Biochemist: An arginine on one target helix pairs with two acidic side chains of the starting binder. What are these proteins?

Structural biologist: The target is an HTH arsR-type domain-containing protein from Acetobacteraceae, and the 72-residue minibinder meets it with its second helix. Every structure and effect here comes from prediction, with nothing measured.

Biochemist: The target sequence is MSTLTPESARTLSEFLKVYTQPQRLLILDTLLRGERAVSDIESQTGVTQPTLSQQLATLRRAGVIVARRKSRAIFYALASDAETRRVRLLLGVANDASLPADAGSPYLCTASSPRRESGASFARVHPLL

The starting binder is NLSSRERRRIFRALRRLLDRIHESAKERIARLREERAARNRRLREALEMLEDIAETEYYYNMQKIDKAEEAA

Modelled complex:
């Protein structure tokens, strides 16, 4: 299951593309701090309409975020603790290029120091659609 | 006029040809059904995407209006 073939590598690549678009990364980084109304996401990321709604819909359809309606607003949050961990992992890669060697490498997702609570959560969505 | 042997050979050849055509048609129909199902899934997914986009834009605009009214 963990051994890559050319086909499974392509599938993994397509999965990662859901997360690794620049505007989506900005949106996901904001949502690590908690649920946000759509207008707050706009102001905090600089992603404007109509692109913002398109990116949120893409993330929502992929199961990465969920929407909650409240009064006259819509709020978005990361869909689960698993998604939160995954987003933190992905954003933590920006600190340095490679994952650590095991032997206590300090690079990523150890007990200390993600720069922005950009933790790391990597779960395969290999059921891939 | 054809001999009985020749007629039997011709009929067997025709039968084999018809069997091949029939099996090819069954496979083709199955592929077309799969292609139609895949297209329908893609169309449904596109509609759901558009619905999500429209919902977000609706609430975004409502919140923008509310903020403008509060600032006035």
């Amino acid at each position: 299951m963990s051994t890559l073939t050319p086909e499974s590598a392509r599938t993994l690549s397509e999965f990662l593309k859901v997360y690794t678009q620049p505007q989506r990364l900005l949106i996901l980084d904001t949502l690590l701090r908690g649920e946000r109304a759509v207008s707050d996401i706009e102001s905090q990321t600089g992603v404007t309409q109509p692109t913002l709604s398109q990116q949120l819909a893409t993330l929502r359809r992929a199961g990465v975020i969920v929407a909650r309606r409240k009064s006259r607003a819509i709020f978005y949050a990361l869909a689960s603790d698993a998604e939160t961990r995954r987003v933190r992992l992905l954003l933590g890669v920006a600190n340095d290029a490679s994952l650590p060697a095991d032997a206590g490498s300090p690079y990523l997702c150890t007990a200390s120091s993600p720069r922005r609570e950009s933790g790391a959560s990597f779960a395969r969505v290999h059921p891939l659609l | 006029n054809l001999s009985s042997r020749e007629r039997r050979r011709i009929f067997r050849a025709l039968r084999r040809l018809l069997d091949r055509i029939h099996e090819s048609a069954k496979e083709r129909i199955a592929r077309l059904r799969e292609e139609r199902a895949a297209r329908n899934r893609r169309l449904r997914e596109a509609l759901e995407m558009l619905e999500d986009i429209a919902e977000t834009e609706y609430y975004y605009n409502m919140q923008k209006i509310d903020k403008a009214e509060e600032a006035a």

Each variant edits the parent, the best binder so far. Take Met49→Ile/Asp52→Tyr/Gln63→Val. Met49 rests on target Ala57, Thr58 and Arg61, Asp52 pairs with target Arg60 and Arg61, and Gln63 hydrogen-bonds to target Ser39. Is this variant a stronger binder?

Structural biologist: No, it is predicted to be far weaker, with no reliable pose. Tyrosine cannot form salt bridges and valine's side chain cannot hydrogen-bond, so either loss could matter.

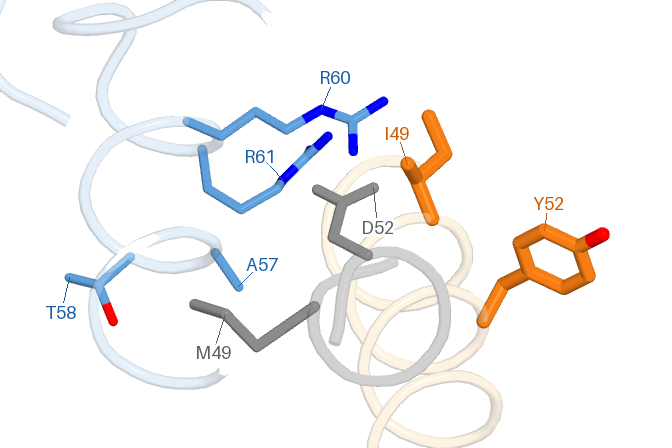
Met49→Ile/Asp52→Tyr on the parent's pose near target Arg60 and Arg61, with old side chains gray, new ones orange and target residues blue. These views use one predicted model apiece and draw its polar contacts as dashes; a bond that most other predictions lack is treated as absent in the text.

Biochemist: In Met49→Glu/Asp52→Glu/Glu55→Asp/Lys67→Leu, Glu55 starts out paired with target Arg60 and Arg69, and Lys67 bonded to target Ser39. Would the grip tighten or loosen?

Structural biologist: Loosen sharply, the prediction says, leaving the placement uncertain. Positions 52 and 55 stay acidic, so reach may matter alongside charge, though the other edits could be responsible.

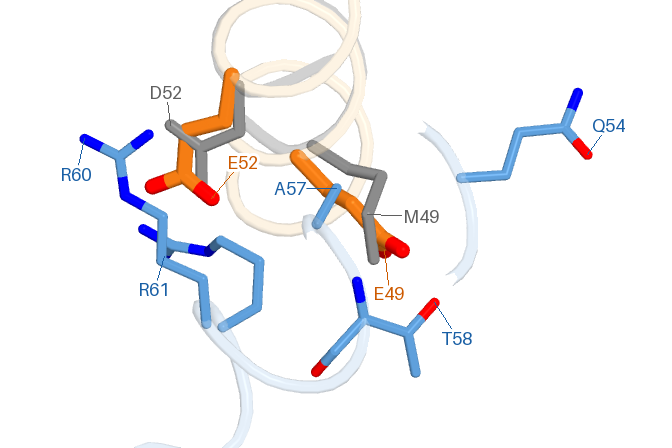
Asp52→Glu/Met49→Glu on the parent's pose, near target Ala57, Arg60 and Arg61.

Biochemist: Consider Ile53→His/Thr56→Tyr/Tyr59→Ala/Asp66→Gln. Ile53 touches target Ser53, Gln54 and Ala57, Thr56 bonds to target Tyr76, Tyr59 lies against target Arg69, Arg72, Ala73 and Ile74, and Asp66 pairs with that Arg72. How well does it bind?

Structural biologist: Probably much less well, and no dependable pose emerges. A ring may crowd the threonine's spot, while alanine gives up a broad packing surface.

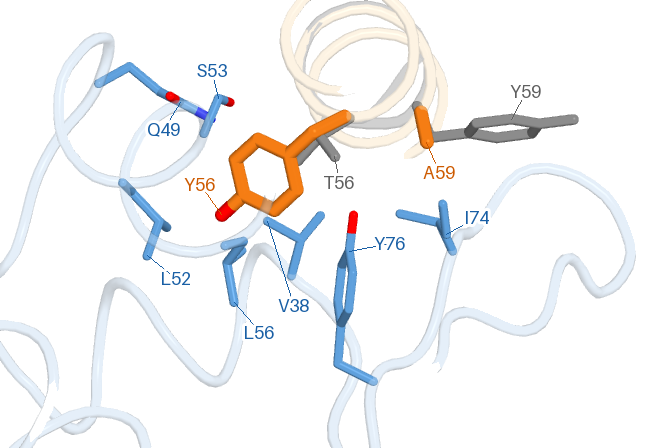
Tyr59→Ala/Thr56→Tyr on the parent's pose, near target Val38, Ile74 and Tyr76.

Biochemist: Glu48→Asp/Ile53→Val/Glu57→Gln/Asp66→Thr revisits 53 and 66. Glu48 pairs with target Arg61, and Glu57 touches target Ser53. Does complementarity improve?

Structural biologist: No, predicted binding worsens, though less drastically, and the pose is doubtful. Losing the charge facing target Arg72 is one plausible cause.

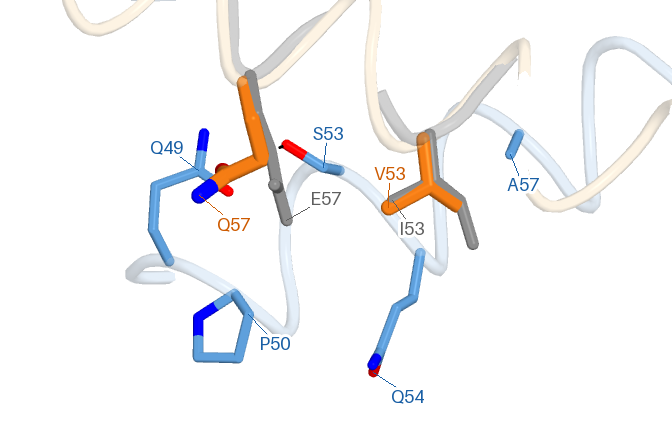
Ile53→Val/Glu57→Gln near target Ser53, Gln54 and Ala57.

Biochemist: Glu57→Leu/Gln63→Leu/Asp66→Gly/Lys67→Arg alters side chains meeting target Ser53, Ser39 and Arg72. Is it stronger than the parent?

Structural biologist: No, far weaker in the model, without a settled pose. Leucine at 63 cannot keep the hydrogen bond, and glycine removes a salt bridge and may destabilize the helix.

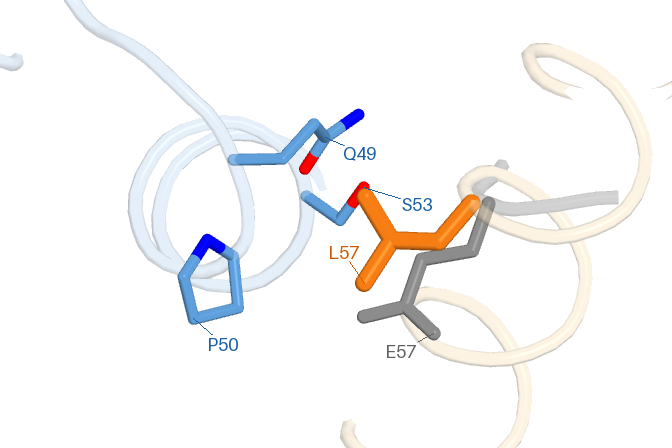
Glu57→Leu on the parent's pose, near target Gln49, Pro50 and Ser53.

Biochemist: What about Arg15→Tyr/Met49→Tyr/Tyr60→Trp? Arg15 has no steady target contact, Met49 sits by target Ala57, and Tyr60 touches target Val38, Glu42 and Gln49, bonding to the glutamate. Tighter or looser?

Structural biologist: Tighter, by prediction, so this becomes the parent. Tyr49 lies on target Gln54, Ala57 and Arg61, Trp60 keeps the old tyrosine's contacts, and Tyr15 makes no steady ones. Gln63 adds a bond to target Ser39's backbone, while Ile53 leaves target Ala57. The larger rings may cover more surface, but neither can be credited alone.

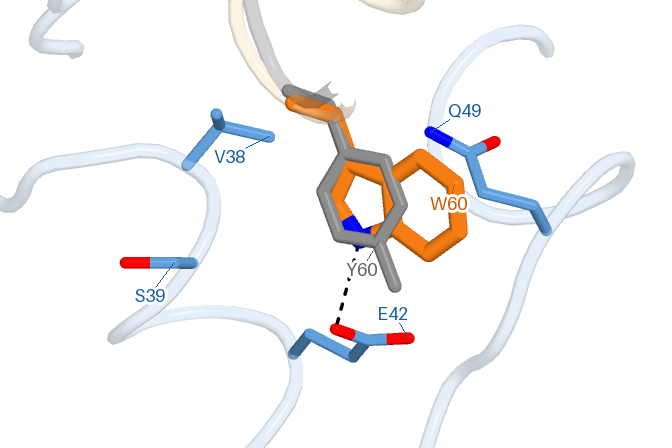
Tyr60→Trp near target Val38, Glu42 and Gln49.

Biochemist: Tyr49→Arg/Asp52→Tyr/Ile53→Leu/Lys67→Pro replaces that new tyrosine, the acid paired with target Arg60, and contacts with target Ser53 and Ser39. How does it fare?

Structural biologist: It probably binds far less well, with no trustworthy pose. The edits add positive charge and remove negative charge beside target arginines, and proline may disrupt the helix.

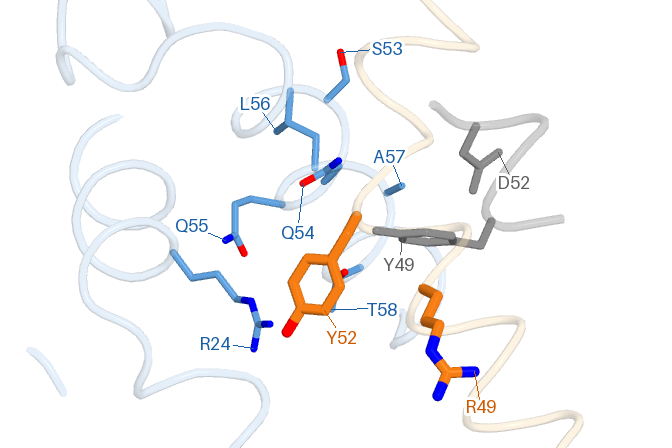
Asp52→Tyr/Tyr49→Arg on the parent's pose, near target Gln54, Ala57 and Thr58.

Biochemist: Asp52→Ala/Ile53→Ala/Glu57→Asp/Gln63→Phe trims three side chains facing target Arg60 and Ser53, and puts a ring where glutamine bonds to target Ser39. Is the fit better?

Structural biologist: No, computed binding falls steeply and the pose is unresolved. The alanines likely sacrifice a salt bridge and packing, and phenylalanine offers the serine no polar partner.

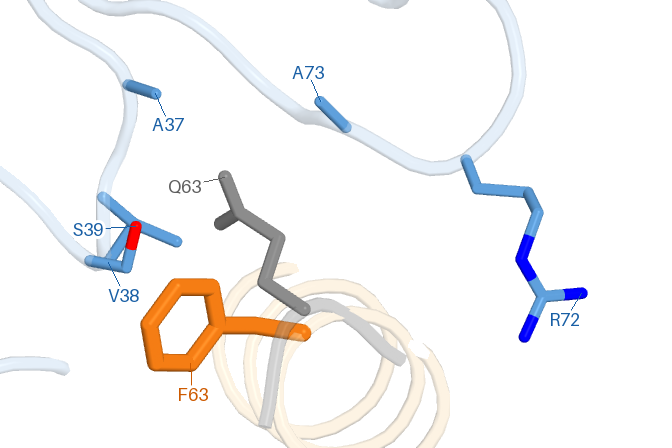
Gln63→Phe on the parent's pose, near target Ser39, Arg72 and Ala73.

Biochemist: In Thr56→Gln/Met62→Gln/Gln63→Asn, the outgoing residues meet target Tyr76, Arg72 and Ser39, respectively. Does it bind more strongly?

Structural biologist: No, it is expected to be much weaker, and cannot be placed confidently. Glutamine may be too long at 56, and asparagine too short at 63.

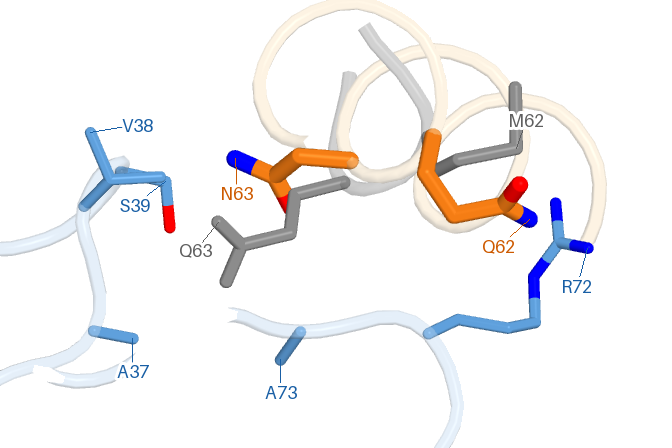
Gln63→Asn/Met62→Gln on the parent's pose, near target Ser39 and Arg72.

Biochemist: Ile53→Leu/Glu55→Asp/Trp60→Tyr changes packing on target Ser53, salt bridges to target Arg60 and Arg69, and the ring bonded to target Glu42. What happens to the grip?

Structural biologist: It loosens greatly in the prediction, with no firm pose. The starting binder docks with Tyr60, so I suspect the leucine's shape or an aspartate too short to span both arginines.

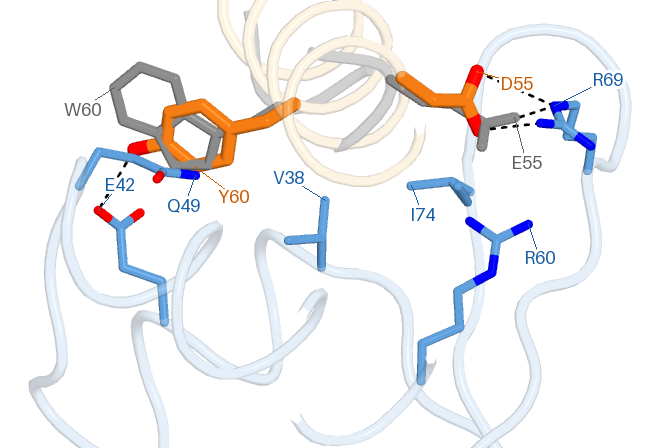
Trp60→Tyr/Glu55→Asp near target Glu42, Arg60 and Arg69.

Biochemist: With Glu48→Asn/Glu55→Arg/Tyr59→Phe/Asp66→Asn, the parent's Glu48 only grazes target Arg61, Glu55 and Asp66 hold salt bridges, and Tyr59 sits against target Ile74. How well does this bind?

Structural biologist: Probably far less well, and its position is uncertain. Three acids disappear, and an arginine now likely faces target Arg60 and Arg69, inviting repulsion. The phenylalanine's own effect is hidden.

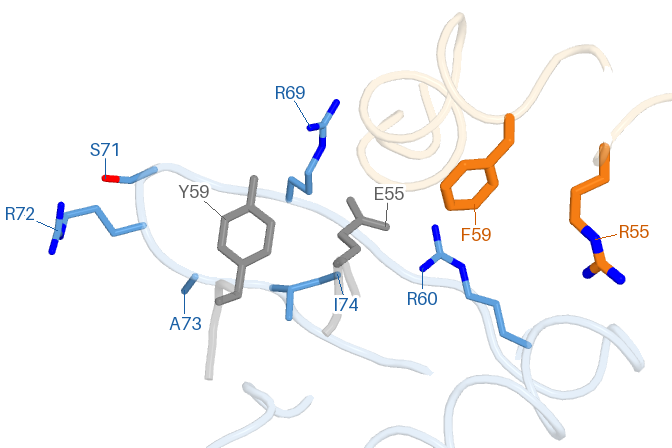
Tyr59→Phe/Glu55→Arg on the parent's pose, near target Arg60, Arg69 and Ile74.

Biochemist: In Ile21→Arg/Met62→Leu/Gln63→Glu, Ile21 lacks steady target contact, Met62 leans on target Arg72, and Gln63 bonds to target Ser39. Does complementarity improve?

Structural biologist: Yes, predicted binding improves, making this the parent. Leu62 still touches target Arg72, and Arg21 has no steady contact. Glu63 keeps the serine bonds and adds one to target Ile74's backbone. A carboxylate with glutamine's reach plausibly suits backbone NH groups, though the edit is not isolated.

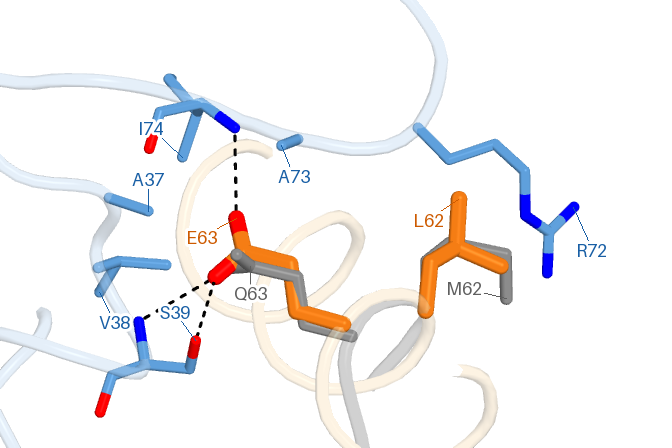
Gln63→Glu/Met62→Leu near target Ser39, Arg72 and Ile74.

Biochemist: Asp52→Val/Glu63→Asp/Lys67→Tyr changes that glutamate, the acid between target Arg60 and Arg61, and a lysine now meeting target Ser39 and Asp40. Stronger than the parent?

Structural biologist: No, modelled as far weaker, with an unreliable pose. Valine and tyrosine forfeit salt bridges, and aspartate may fall short of the target backbone.

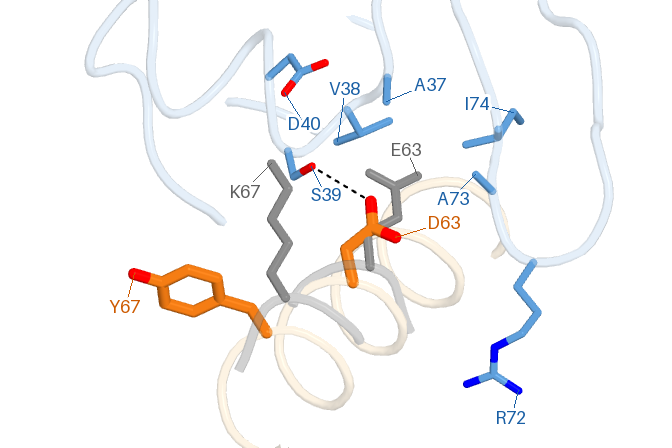
Glu63→Asp/Lys67→Tyr near target Ser39, Asp40 and Ile74.

Biochemist: For Arg36→Pro/Ala46→Tyr/Glu48→Asn/Glu57→Ala, loop residue Arg36 and helical Ala46 have no steady target contacts. Glu48 pairs with target Arg61, and Glu57 touches target Ser53. Would these tighten or loosen the grip?

Structural biologist: Tighten it, as computed, and all four carry forward. Asn48 touches target Arg61 without a salt bridge, Ala57 only brushes target Gln49 and Ser53, and Pro36 and Tyr46 make no steady contact. Thr56 and Glu63 even lose some packing, so the contacts do not explain the gain.

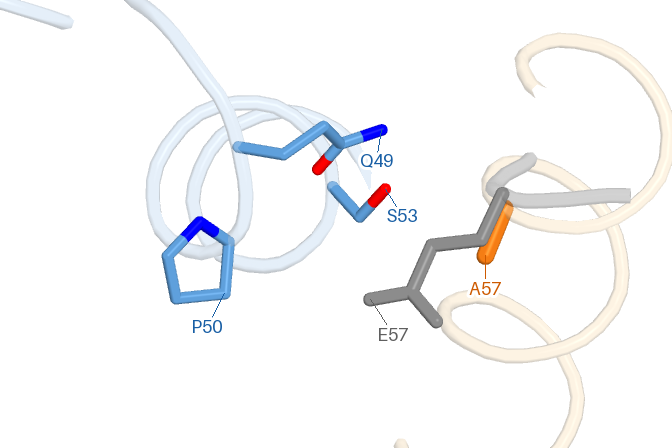
Glu57→Ala near target Gln49, Pro50 and Ser53.

Biochemist: Take Arg44→Ile/Ile53→Val/Trp60→Tyr/Lys67→Glu. Arg44 has no steady target contact, Ile53 touches target Ser53, Gln54 and Ala57, Trp60 bonds to target Glu42, and Lys67 now just skims target Ser39. How well does it bind?

Structural biologist: Probably about as well as before, so the parent stays. Val53 loses target Ala57, while Tyr60 keeps the hydrogen bond and adds target Ala123. Thr56 regains packing, and binder Ala57 meets target Val125. Ile44 and Glu67 contribute little contact. Either ring seems workable at 60.

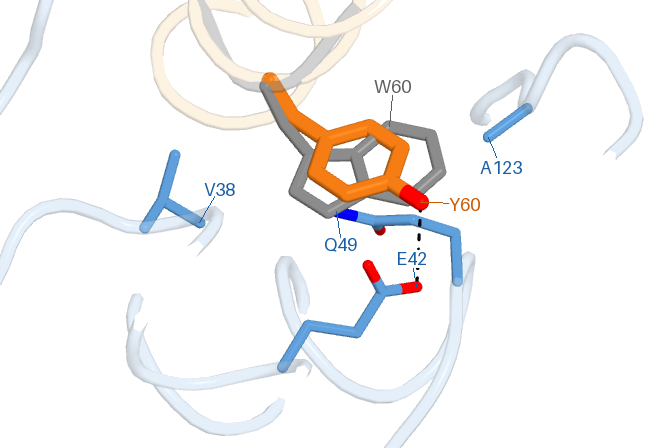
Trp60→Tyr with the parent laid onto the new pose, near target Val38, Glu42 and Ala123.

Biochemist: Arg12→Gly/Ala38→Gly/Ile53→Val changes two residues without steady target contacts, plus the isoleucine on target Ser53, Gln54 and Ala57. Is the fit improved?

Structural biologist: No, predicted binding is essentially unchanged, and the parent stays. Val53 again gives up target Ala57, while Thr56 picks up packing on target Tyr76. The extra carbon of isoleucine appears dispensable.

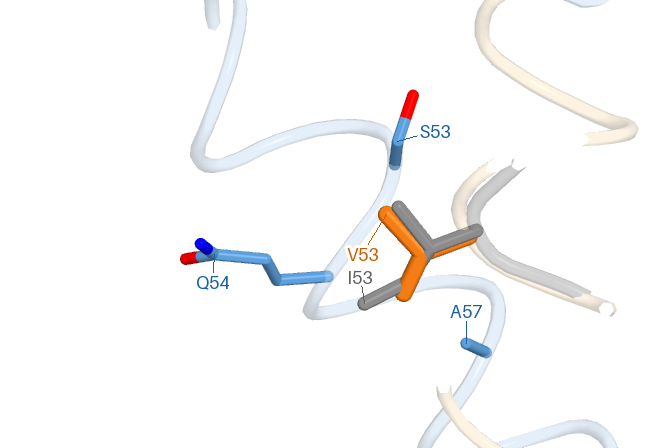
Ile53→Val near target Ser53, Gln54 and Ala57.

Biochemist: Which design is best overall?

Structural biologist: The one carrying Arg15→Tyr/Ile21→Arg/Arg36→Pro/Ala46→Tyr/Glu48→Asn/Met49→Tyr/Glu57→Ala/Tyr60→Trp/Met62→Leu/Gln63→Glu. It has a confident modelled interface and is predicted to bind far better than the start. Its sequence is NLSSRERRRIFRALYRLLDRRHESAKERIARLREEPAARNRRLREYLNYLEDIAETAYYWNLEKIDKAEEAA

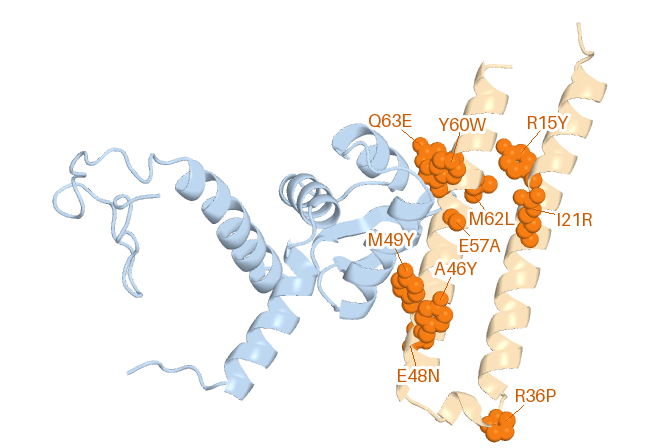
The final complex, with the target pale blue, the binder pale orange and side chains that differ from the start as orange spheres.

Biochemist: So what does this target want?

Structural biologist: The predictions favor a helix presenting acids to its arginines: Asp52 to target Arg60 and Arg61, Glu55 to target Arg60 and Arg69, and Asp66 to target Arg72. Between them, they favor small, polar Thr56 bonded to target Tyr76, and aromatic Tyr59 against target Ile74. Position 60 suits tryptophan or tyrosine bonded to target Glu42, which also pairs with binder Lys64. Position 63 suits glutamate or glutamine reaching target Ser39. Tyrosine at 49, isoleucine or valine at 53 and leucine at 62 supply packing, while 48 and 57 need no charge.

Because edits come in groups, individual preferences remain inferences. Still, the predictions argue against removing or resizing the three acids, enlarging 56, putting a charge at 49, or making 63 shorter or hydrophobic.